Interviewer: The target is a DinB superfamily protein from Bacteroidota.

Target sequence: MFVSILKKLYLRDLAKLRTEIELYKNEENLWHTEGDIANAAGNLCLHLVGNLNTYIGNVLGNTGYVRNRPLEFSSRNIPRADLLKSIDETIEMIATTLDQLSDEILSNEYPQIVMEQTVTTGYFLTHLSSHLMYHLGQINYHRRLLDKV

Starting minibinder: QVNFSLAEFERLASILEAEADALARGESSSGDEAADYRRLDRALLWVMERLYHKRKAMEASGSASEAEKRRAKRIWQRLQEIDHRVEFPADFQ

Predicted starting complex, target first:
């Protein structure tokens, strides 16, 4: 039952991410920064896609996803359609990967040291869900404040 | 584009590893551990991006030996291991 709860939260929040990216009136503003904002929404989107496809897709789902984390933050002007496609692929990856996990795996040690400590898979999946929502909140406020005509 | 030699990338990886190890022991050089992780993360991303482009150039040229390609891949794998340790302490900023 816990894997199914995590799956619902991931899919709900990835759908919200997709909507936030669609809602930008000016696509160029996905890559705009002002003041002390370190990362534009486009870069945060690439980051979330790379993060989830690495730690869930590759590690737990054996998708063979190869991450390029530097490019998540240095890329500019990736077409919105490509961002939306990558979100849709991540949604499919989450559904496929989590559907194949039993609840028993959540008590198992996550296969990598990821926070300078050994953690359970259940703890780390909960952390990644919180991480998704954290950056989704940043993207929502980025849009509300910086997506100007 | 700035290109480092593979030996230079190995030295950069060793420096980044040593900094990550020090932070894991609680040995913050600035006294602000979160700021030190952010600085390490930025340095790590910078190095990894340069190595990514070097590896692409090596594949495109066709002139790099198999030994050179394996060496570059090993350096990349070292940097990824550091990246997995650093990403989360640096990220919630």
């Amino acid at each position: 039952m816990f894997v199914s709860i995590l799956k619902k939260l991931y899919l709900r929040d990835l759908a919200k991410l997709r909507t936030e990216i669609e809602l930008y009136k000016n696509e160029e503003n996905l890559w705009h920064t002002e003041g002390d904002i370190a990362n534009a929404a486009g870069n945060l989107c690439l980051h979330l896609v790379g993060n989830l496809n690495t730690y869930i897709g590759n590690v737990l789902g054996n998708t063979g996803y190869v991450r390029n984390r530097p490019l998540e933050f240095s890329s500019r002007n990736i077409p919105r359609a490509d961002l939306l496609k990558s979100i849709d692929e991540t949604i499919e990856m989450i559904a496929t990967t989590l559907d194949q996990l039993s609840d028993e795996i959540l008590s198992n040690e996550y296969p990598q040291i990821v926070m300078e400590q050994t953690v359970t898979t259940g703890y780390f999946l909960t952390h990644l869900s919180s991480h998704l929502m954290y950056h989704l909140g940043q993207i929502n406020y980025h849009r509300r404040l910086l997506d100007k005509v | 584009q700035v290109n480092f030699s593979l030996a230079e990338f190995e030295r950069l990886a060793s420096i980044l590893e040593a900094e990550a190890d020090a932070l894991a022991r609680g040995e913050s050089s600035s006294g602000d551990e979160a700021a030190d992780y952010r600085r390490l993360d930025r340095a790590l991303l910078w190095v990894m991006e340069r190595l990514y482009h070097k590896r692409k150039a090596m594949e495109a040229s066709g002139s790099a030996s198999e030994a050179e390609k394996r060496r570059a891949k090993r350096i990349w794998q070292r940097l990824q291991e550091i990246d997995h340790r650093v990403e989360f302490p640096a990220d919630f900023q």

Designer: All structures and outcomes here are computed, so statements about binding reflect predicted interface quality, with no experiment behind them.

Interviewer: What does p.Gln93Ile do at the binder's C-terminus?

Designer: It comes out level with the starting design in the prediction and is not kept. Gln93 only grazes the target's Tyr134 and Gln138, and isoleucine grazes just Tyr134, so neither seems to contribute much.

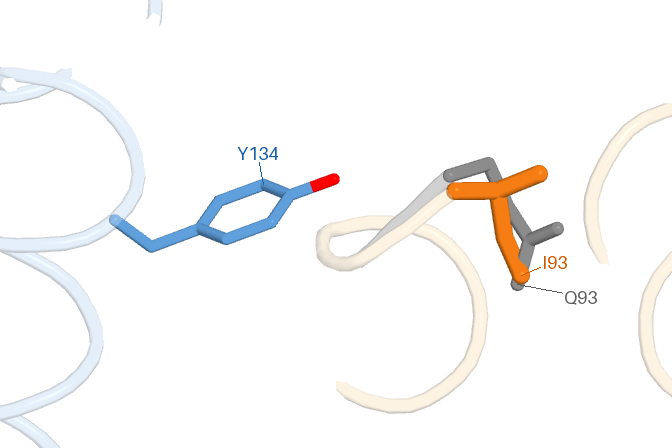
The p.Gln93Ile edit by target Tyr134, with the old side chain gray, the new one orange and target residues blue. Here and below, any dashes link polar atoms that lie close in one sampled model; the discussion ignores those that don't recur across predictions.

Interviewer: And p.Phe88Trp, in the binder's helix 3?

Designer: That comes out far behind, with no reliable placement on the target. Phe88 nestles among the target's Tyr55, Phe124, His127 and Leu128, a site that may be too tight for tryptophan's larger ring system.

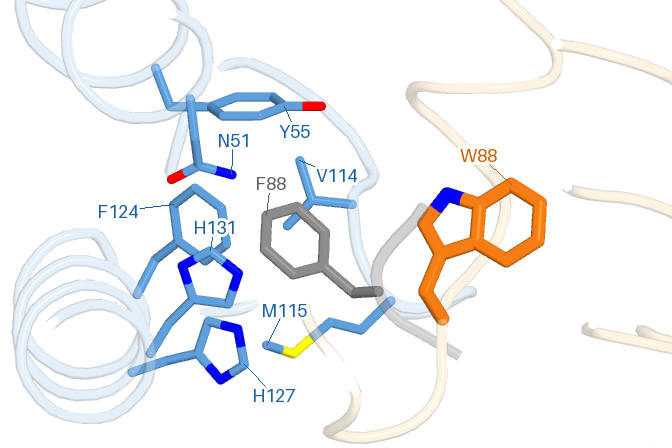
The p.Phe88Trp edit, overlaid on the earlier pose, among target Tyr55, Phe124 and His127.

Interviewer: How does p.His84Asp fare, in the same helix?

Designer: The prediction is about even, so histidine stays. His84 lies against the target's Tyr55 and hydrogen-bonds to Gln112. Aspartate instead hydrogen-bonds to Tyr55, which may compensate, while binder Glu49 slips off target Pro70.

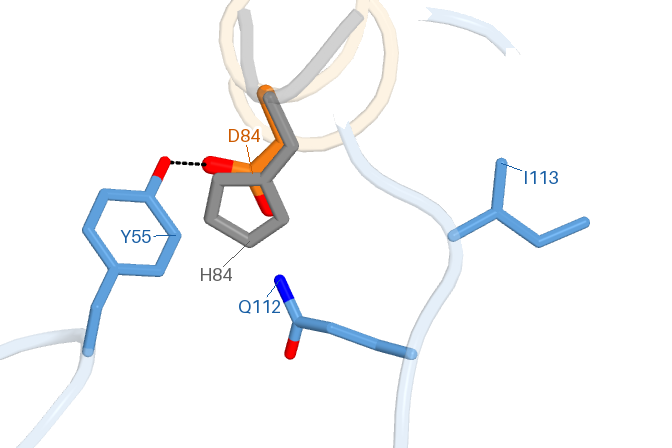
The p.His84Asp edit near target Tyr55, Gln112 and Ile113.

Interviewer: What about p.Leu45Ile, in helix 2?

Designer: It comes out behind. Both side chains rest on the target's Arg69, Pro70 and Phe73, and binder Phe88 even gains contact with target Asn51, so the contacts don't explain the drop. Isoleucine's beta branching may suit the helix less well.

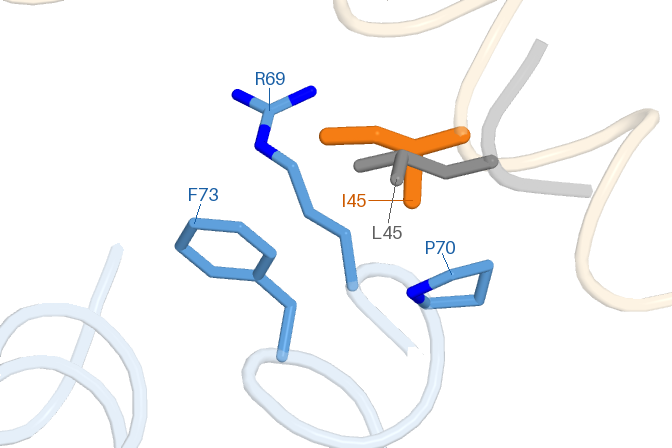
The p.Leu45Ile edit against target Arg69, Pro70 and Phe73.

Interviewer: What happens with p.Pro89Leu, in helix 3?

Designer: This variant comes out far ahead in the prediction and becomes the current lead. Proline makes no lasting target contact, whereas leucine lies against Met115 and Glu116 in a target loop. Binder Arg85 gains backbone-to-backbone hydrogen bonds to those same residues, and Phe88 reaches target Asn51. Replacing proline probably both adds packing and lets the local backbone settle against the loop.

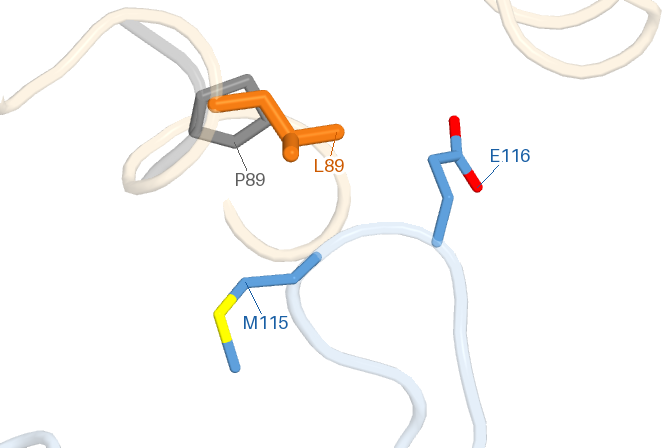
The p.Pro89Leu edit beside target Met115 and Glu116.

Interviewer: And p.Asp91Glu, in the binder's tail?

Designer: It ties with the current lead and is set aside. Asp91 hydrogen-bonds to the target's His131, while the longer glutamate finds no steady partner. That bond appears dispensable.

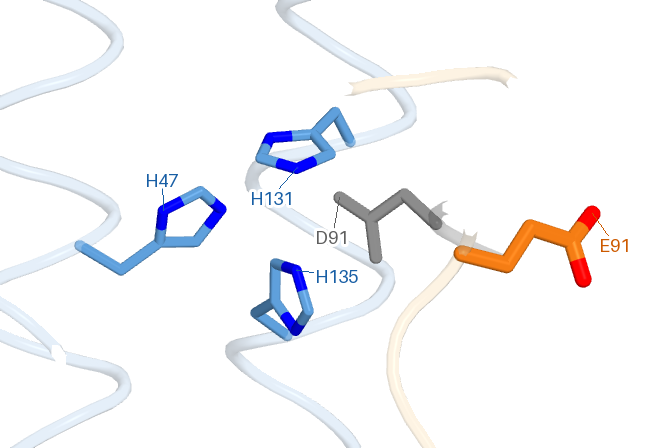
The p.Asp91Glu edit near target His47, His131 and His135.

Interviewer: Suppose p.Asp41Glu, p.Tyr52Trp, p.Asp83Glu and p.Arg85Gln come together?

Designer: The variant falls far behind, and its binding position is uncertain. In the current lead, Asp41 and Asp83 form salt bridges with the target's Arg69, Tyr52 rests on Asn68 and Leu71, and Arg85 pairs with Glu116. Longer acids, a bigger ring or the lost positive charge could each be responsible.

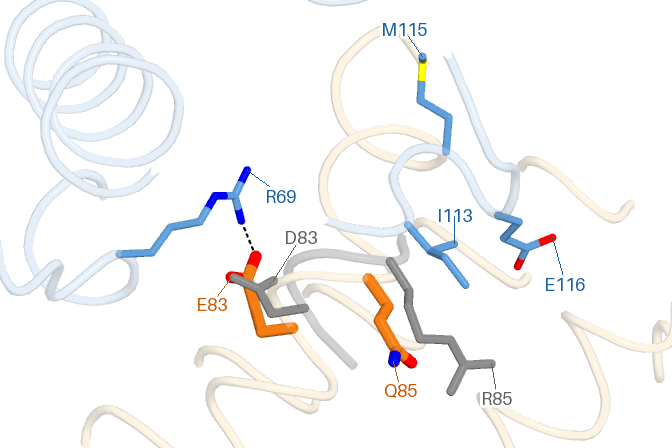
The p.Arg85Gln and p.Asp83Glu edits near target Arg69, Met115 and Glu116.

Interviewer: What does p.Leu89Arg do?

Designer: It comes out neither ahead nor behind, so leucine remains. Arginine gives up the target's Met115 but keeps touching Glu116 and adds a salt bridge to it. Other contacts shift: binder His84 gains hydrogen bonds to target Tyr55 and the Ile113 backbone, while Arg85 loses its backbone bond to Met115. Apparently either a nonpolar or a basic side chain can serve here.

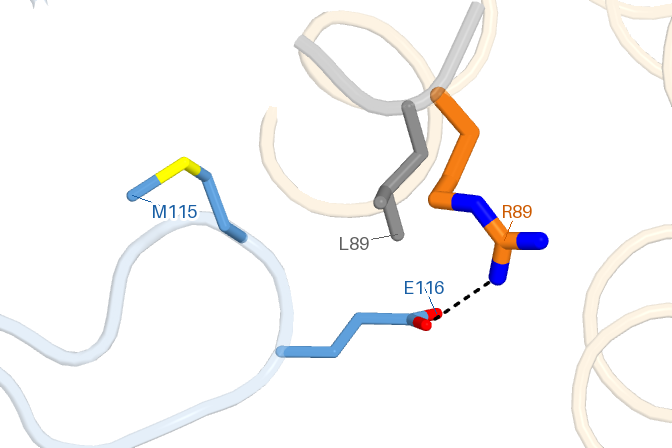
The p.Leu89Arg edit beside target Met115 and Glu116.

Interviewer: How about p.Leu45Phe, p.Tyr52Lys, p.Arg85Glu and p.Glu87Arg?

Designer: The prediction puts them far behind, without a dependable pose. Glu87 normally forms salt bridges with the target's Arg67 and Arg69 and hydrogen-bonds to Asn51 and Tyr55. Reversing its charge, and that of Arg85 opposite target Glu116, would set like charges together. That is a plausible cause, though the packing residues at binder positions 45 and 52 change too.

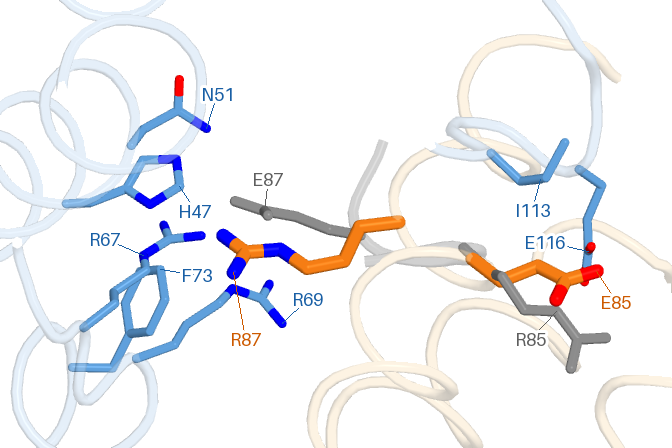
The p.Glu87Arg and p.Arg85Glu edits, overlaid on the earlier pose, near target Arg67, Arg69 and Glu116.

Interviewer: And p.Arg42Asn in helix 2, with p.Arg85Leu?

Designer: That pair comes out far behind. Neither residue at binder position 42 holds a target contact. Leu85 still touches the target's Glu116 but lacks the salt bridge and the backbone bonds to Met115 and Glu116, and binder Ala24 loses Glu116 too. Position 85 is the likelier cause, although it is not isolated.

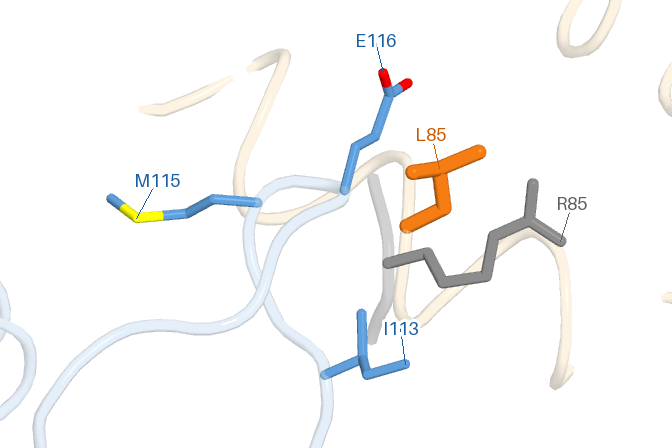
The p.Arg85Leu edit by target Ile113, Met115 and Glu116.

Interviewer: What comes of p.Met48Thr in helix 2, with p.Phe92Tyr in the tail?

Designer: They come out ahead, and both carry forward into the current lead. Threonine rests on the target's Pro70 as methionine does. Tyrosine keeps phenylalanine's contacts with the target's His131 and Tyr134 but leaves His127. Hydrogen bonds from binder Glu49 to target Ser74 and from Asp91 to His131 disappear. These contacts don't account for the gain, and neither edit can take sole credit.

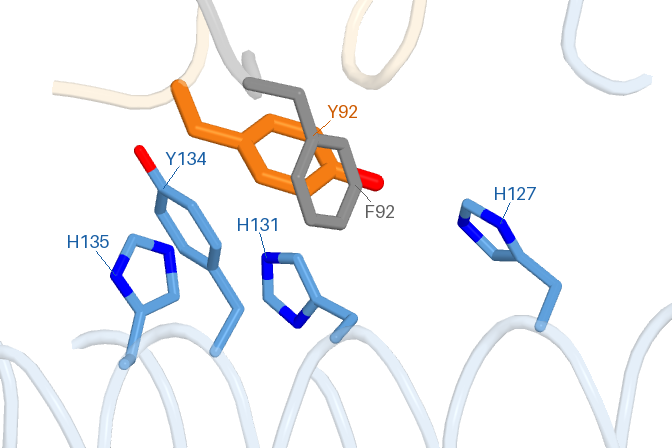
The p.Phe92Tyr edit among target His127, His131, Tyr134 and His135.

Interviewer: What about p.Leu45Val, p.Glu49Gln, p.Asp83Ile and p.Glu87Phe?

Designer: This set lands far behind in the prediction, with no convincing docked arrangement. It removes the acids that pair with the target's Arg67 and Arg69 from positions 83 and 87, and alters Leu45 and Glu49 over target Pro70. Nonpolar groups probably make poor partners for those arginines, but the effects can't be separated.

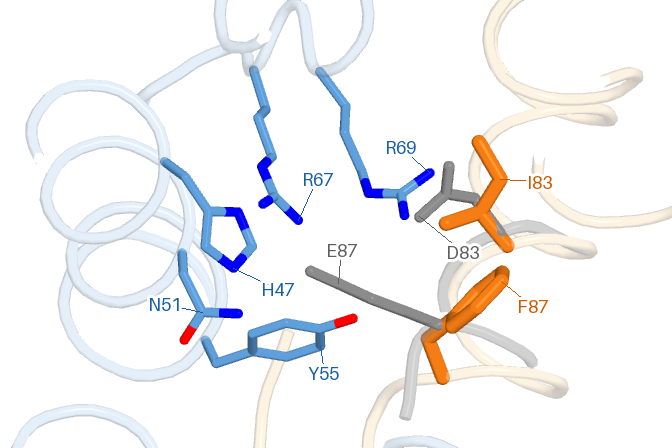
The p.Glu87Phe and p.Asp83Ile edits, overlaid on the earlier pose, near target Asn51, Arg67 and Arg69.

Interviewer: And p.Glu49Gln with p.Arg85Lys?

Designer: Far behind as well, and the model cannot place it with confidence. In the current lead, Glu49 touches the target's Pro70, while Arg85 lies against Ile113 and Glu116 and bonds to that loop. Lysine keeps the charge, so arginine's reach and flat guanidinium group may matter, unless neutralizing Glu49 is the cause.

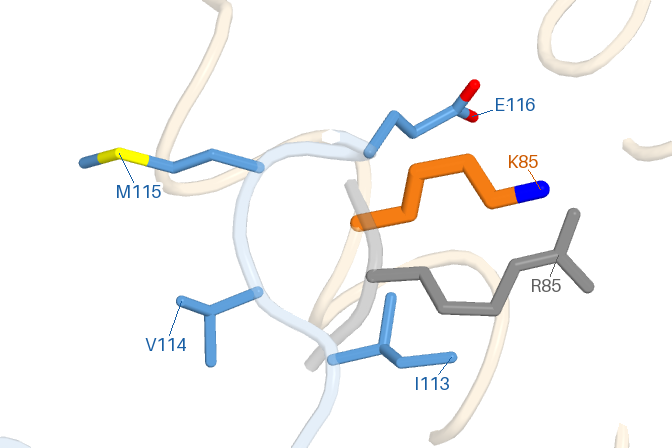
The p.Arg85Lys edit along target Ile113, Val114, Met115 and Glu116.

Interviewer: How do p.Leu12Arg and p.Glu19Arg in helix 1 fare, with p.Gln80Val and p.Asp83Ser in helix 3?

Designer: Together they come out ahead, and this variant becomes the current lead. Binder positions 12 and 19 have no steady target contact before or after, and valine drops Gln80's faint touch on target Arg67. Ser83 only brushes Arg69, so the aspartate's salt bridge is evidently not required. Binder Glu49 regains its hydrogen bond to target Ser74, and Glu87 now packs against Tyr55. Those shifts may help, but no single edit can be credited.

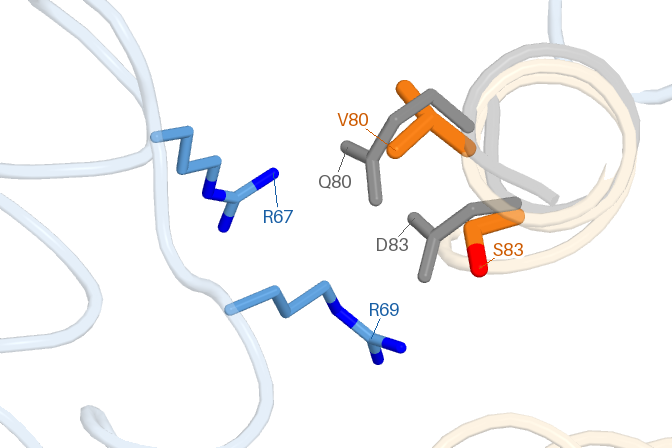
The p.Asp83Ser and p.Gln80Val edits near target Arg67 and Arg69.

Interviewer: What happens with p.Tyr37Gln, p.Asp41Trp, p.Leu89Val and p.Tyr92Trp?

Designer: The combination comes out far behind, its pose unresolved. Tyr37, in helix 2, only skims the target's Glu116, but Asp41 pairs with Arg69, Leu89 covers Met115 and Glu116, and Tyr92 lies on His131, Tyr134 and His135. The lost charge, a shorter valine or bulky tryptophans could all contribute.

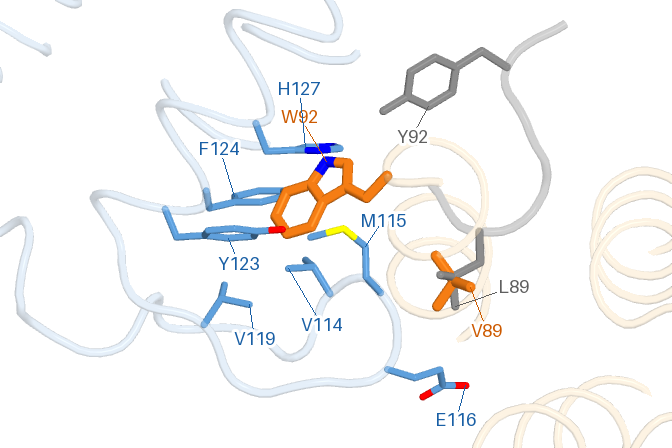
The p.Tyr92Trp and p.Leu89Val edits, overlaid on the earlier pose, near target Met115, Glu116 and His127.

Interviewer: And p.Tyr52Phe with p.Glu87Lys?

Designer: In the prediction they trail far behind, lacking a trustworthy pose. Position 52 keeps the ring that meets the target's Asn68 and Leu71, losing only a hydroxyl. Lysine replaces Glu87's negative charge with a positive one beside target Arg67 and Arg69, making it the stronger suspect.

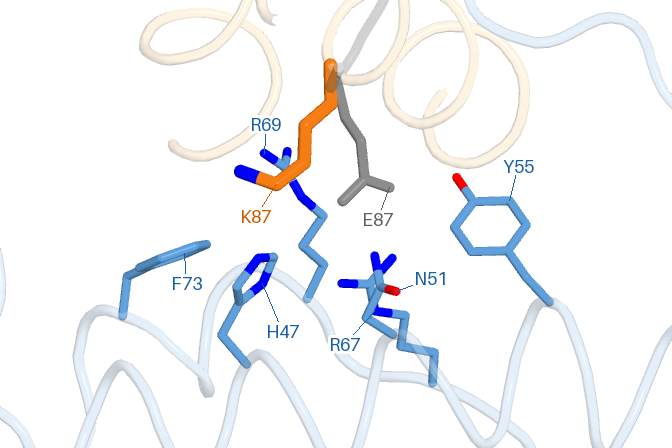
The p.Glu87Lys edit, overlaid on the earlier pose, near target Asn51, Tyr55, Arg67 and Arg69.

Interviewer: What about p.Arg85Leu, p.Val86Met, p.Phe88Leu and p.Leu89Met?

Designer: They come out far behind, with no settled position on the target. Val86 hardly touches the target's Glu116, but Arg85 and Leu89 hold that loop, and Phe88 is surrounded by target Asn51, Tyr55, Met115, Phe124, His127, Leu128 and His131. Leucine may underfill this pocket, though losing Arg85 could be enough by itself.

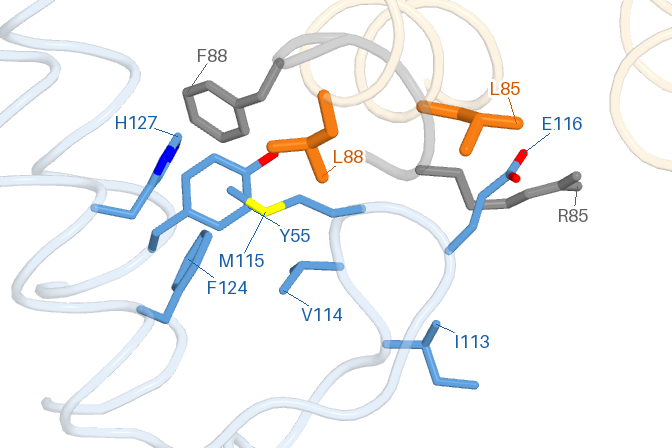
The p.Phe88Leu and p.Arg85Leu edits near target Tyr55, Glu116, Phe124 and His127.

Interviewer: Which design is best overall?

Designer: The current lead, which comes out far ahead of the start and has a confidently predicted interface. It carries p.Leu12Arg, p.Glu19Arg, p.Met48Thr, p.Gln80Val, p.Asp83Ser, p.Pro89Leu and p.Phe92Tyr.

Final sequence: QVNFSLAEFERRASILEARADALARGESSSGDEAADYRRLDRALLWVTERLYHKRKAMEASGSASEAEKRRAKRIWQRLVEISHRVEFLADYQ

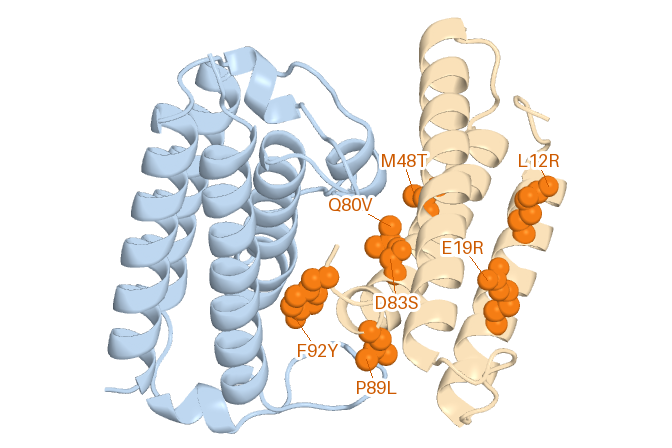
The whole final complex, with the target pale blue, the binder pale orange and side chains that differ from the start as orange spheres.

Interviewer: So what does this target want from a binder?

Designer: The predictions favor an interface centered on helix 3: phenylalanine at 88 in the pocket by the target's Tyr55 and Phe124, glutamate at 87 facing Arg67 and Arg69, and arginine at 85 against the Met115–Glu116 loop. Leucine or arginine at 89 suits that loop far better than proline. Helix 2 adds Asp41 opposite target Arg69, leucine at 45 over Pro70 and Phe73, and Tyr52 on Asn68 and Leu71. In the tail, an aromatic ring at 92 meets the target's His131 and Tyr134, while positions 83, 84, 91 and 93 tolerate some change.

The predictions argue against tryptophan at 88 and isoleucine at 45. They also discourage replacing Arg85 or Glu87, since every variant that does so comes out far behind, although always with other edits alongside.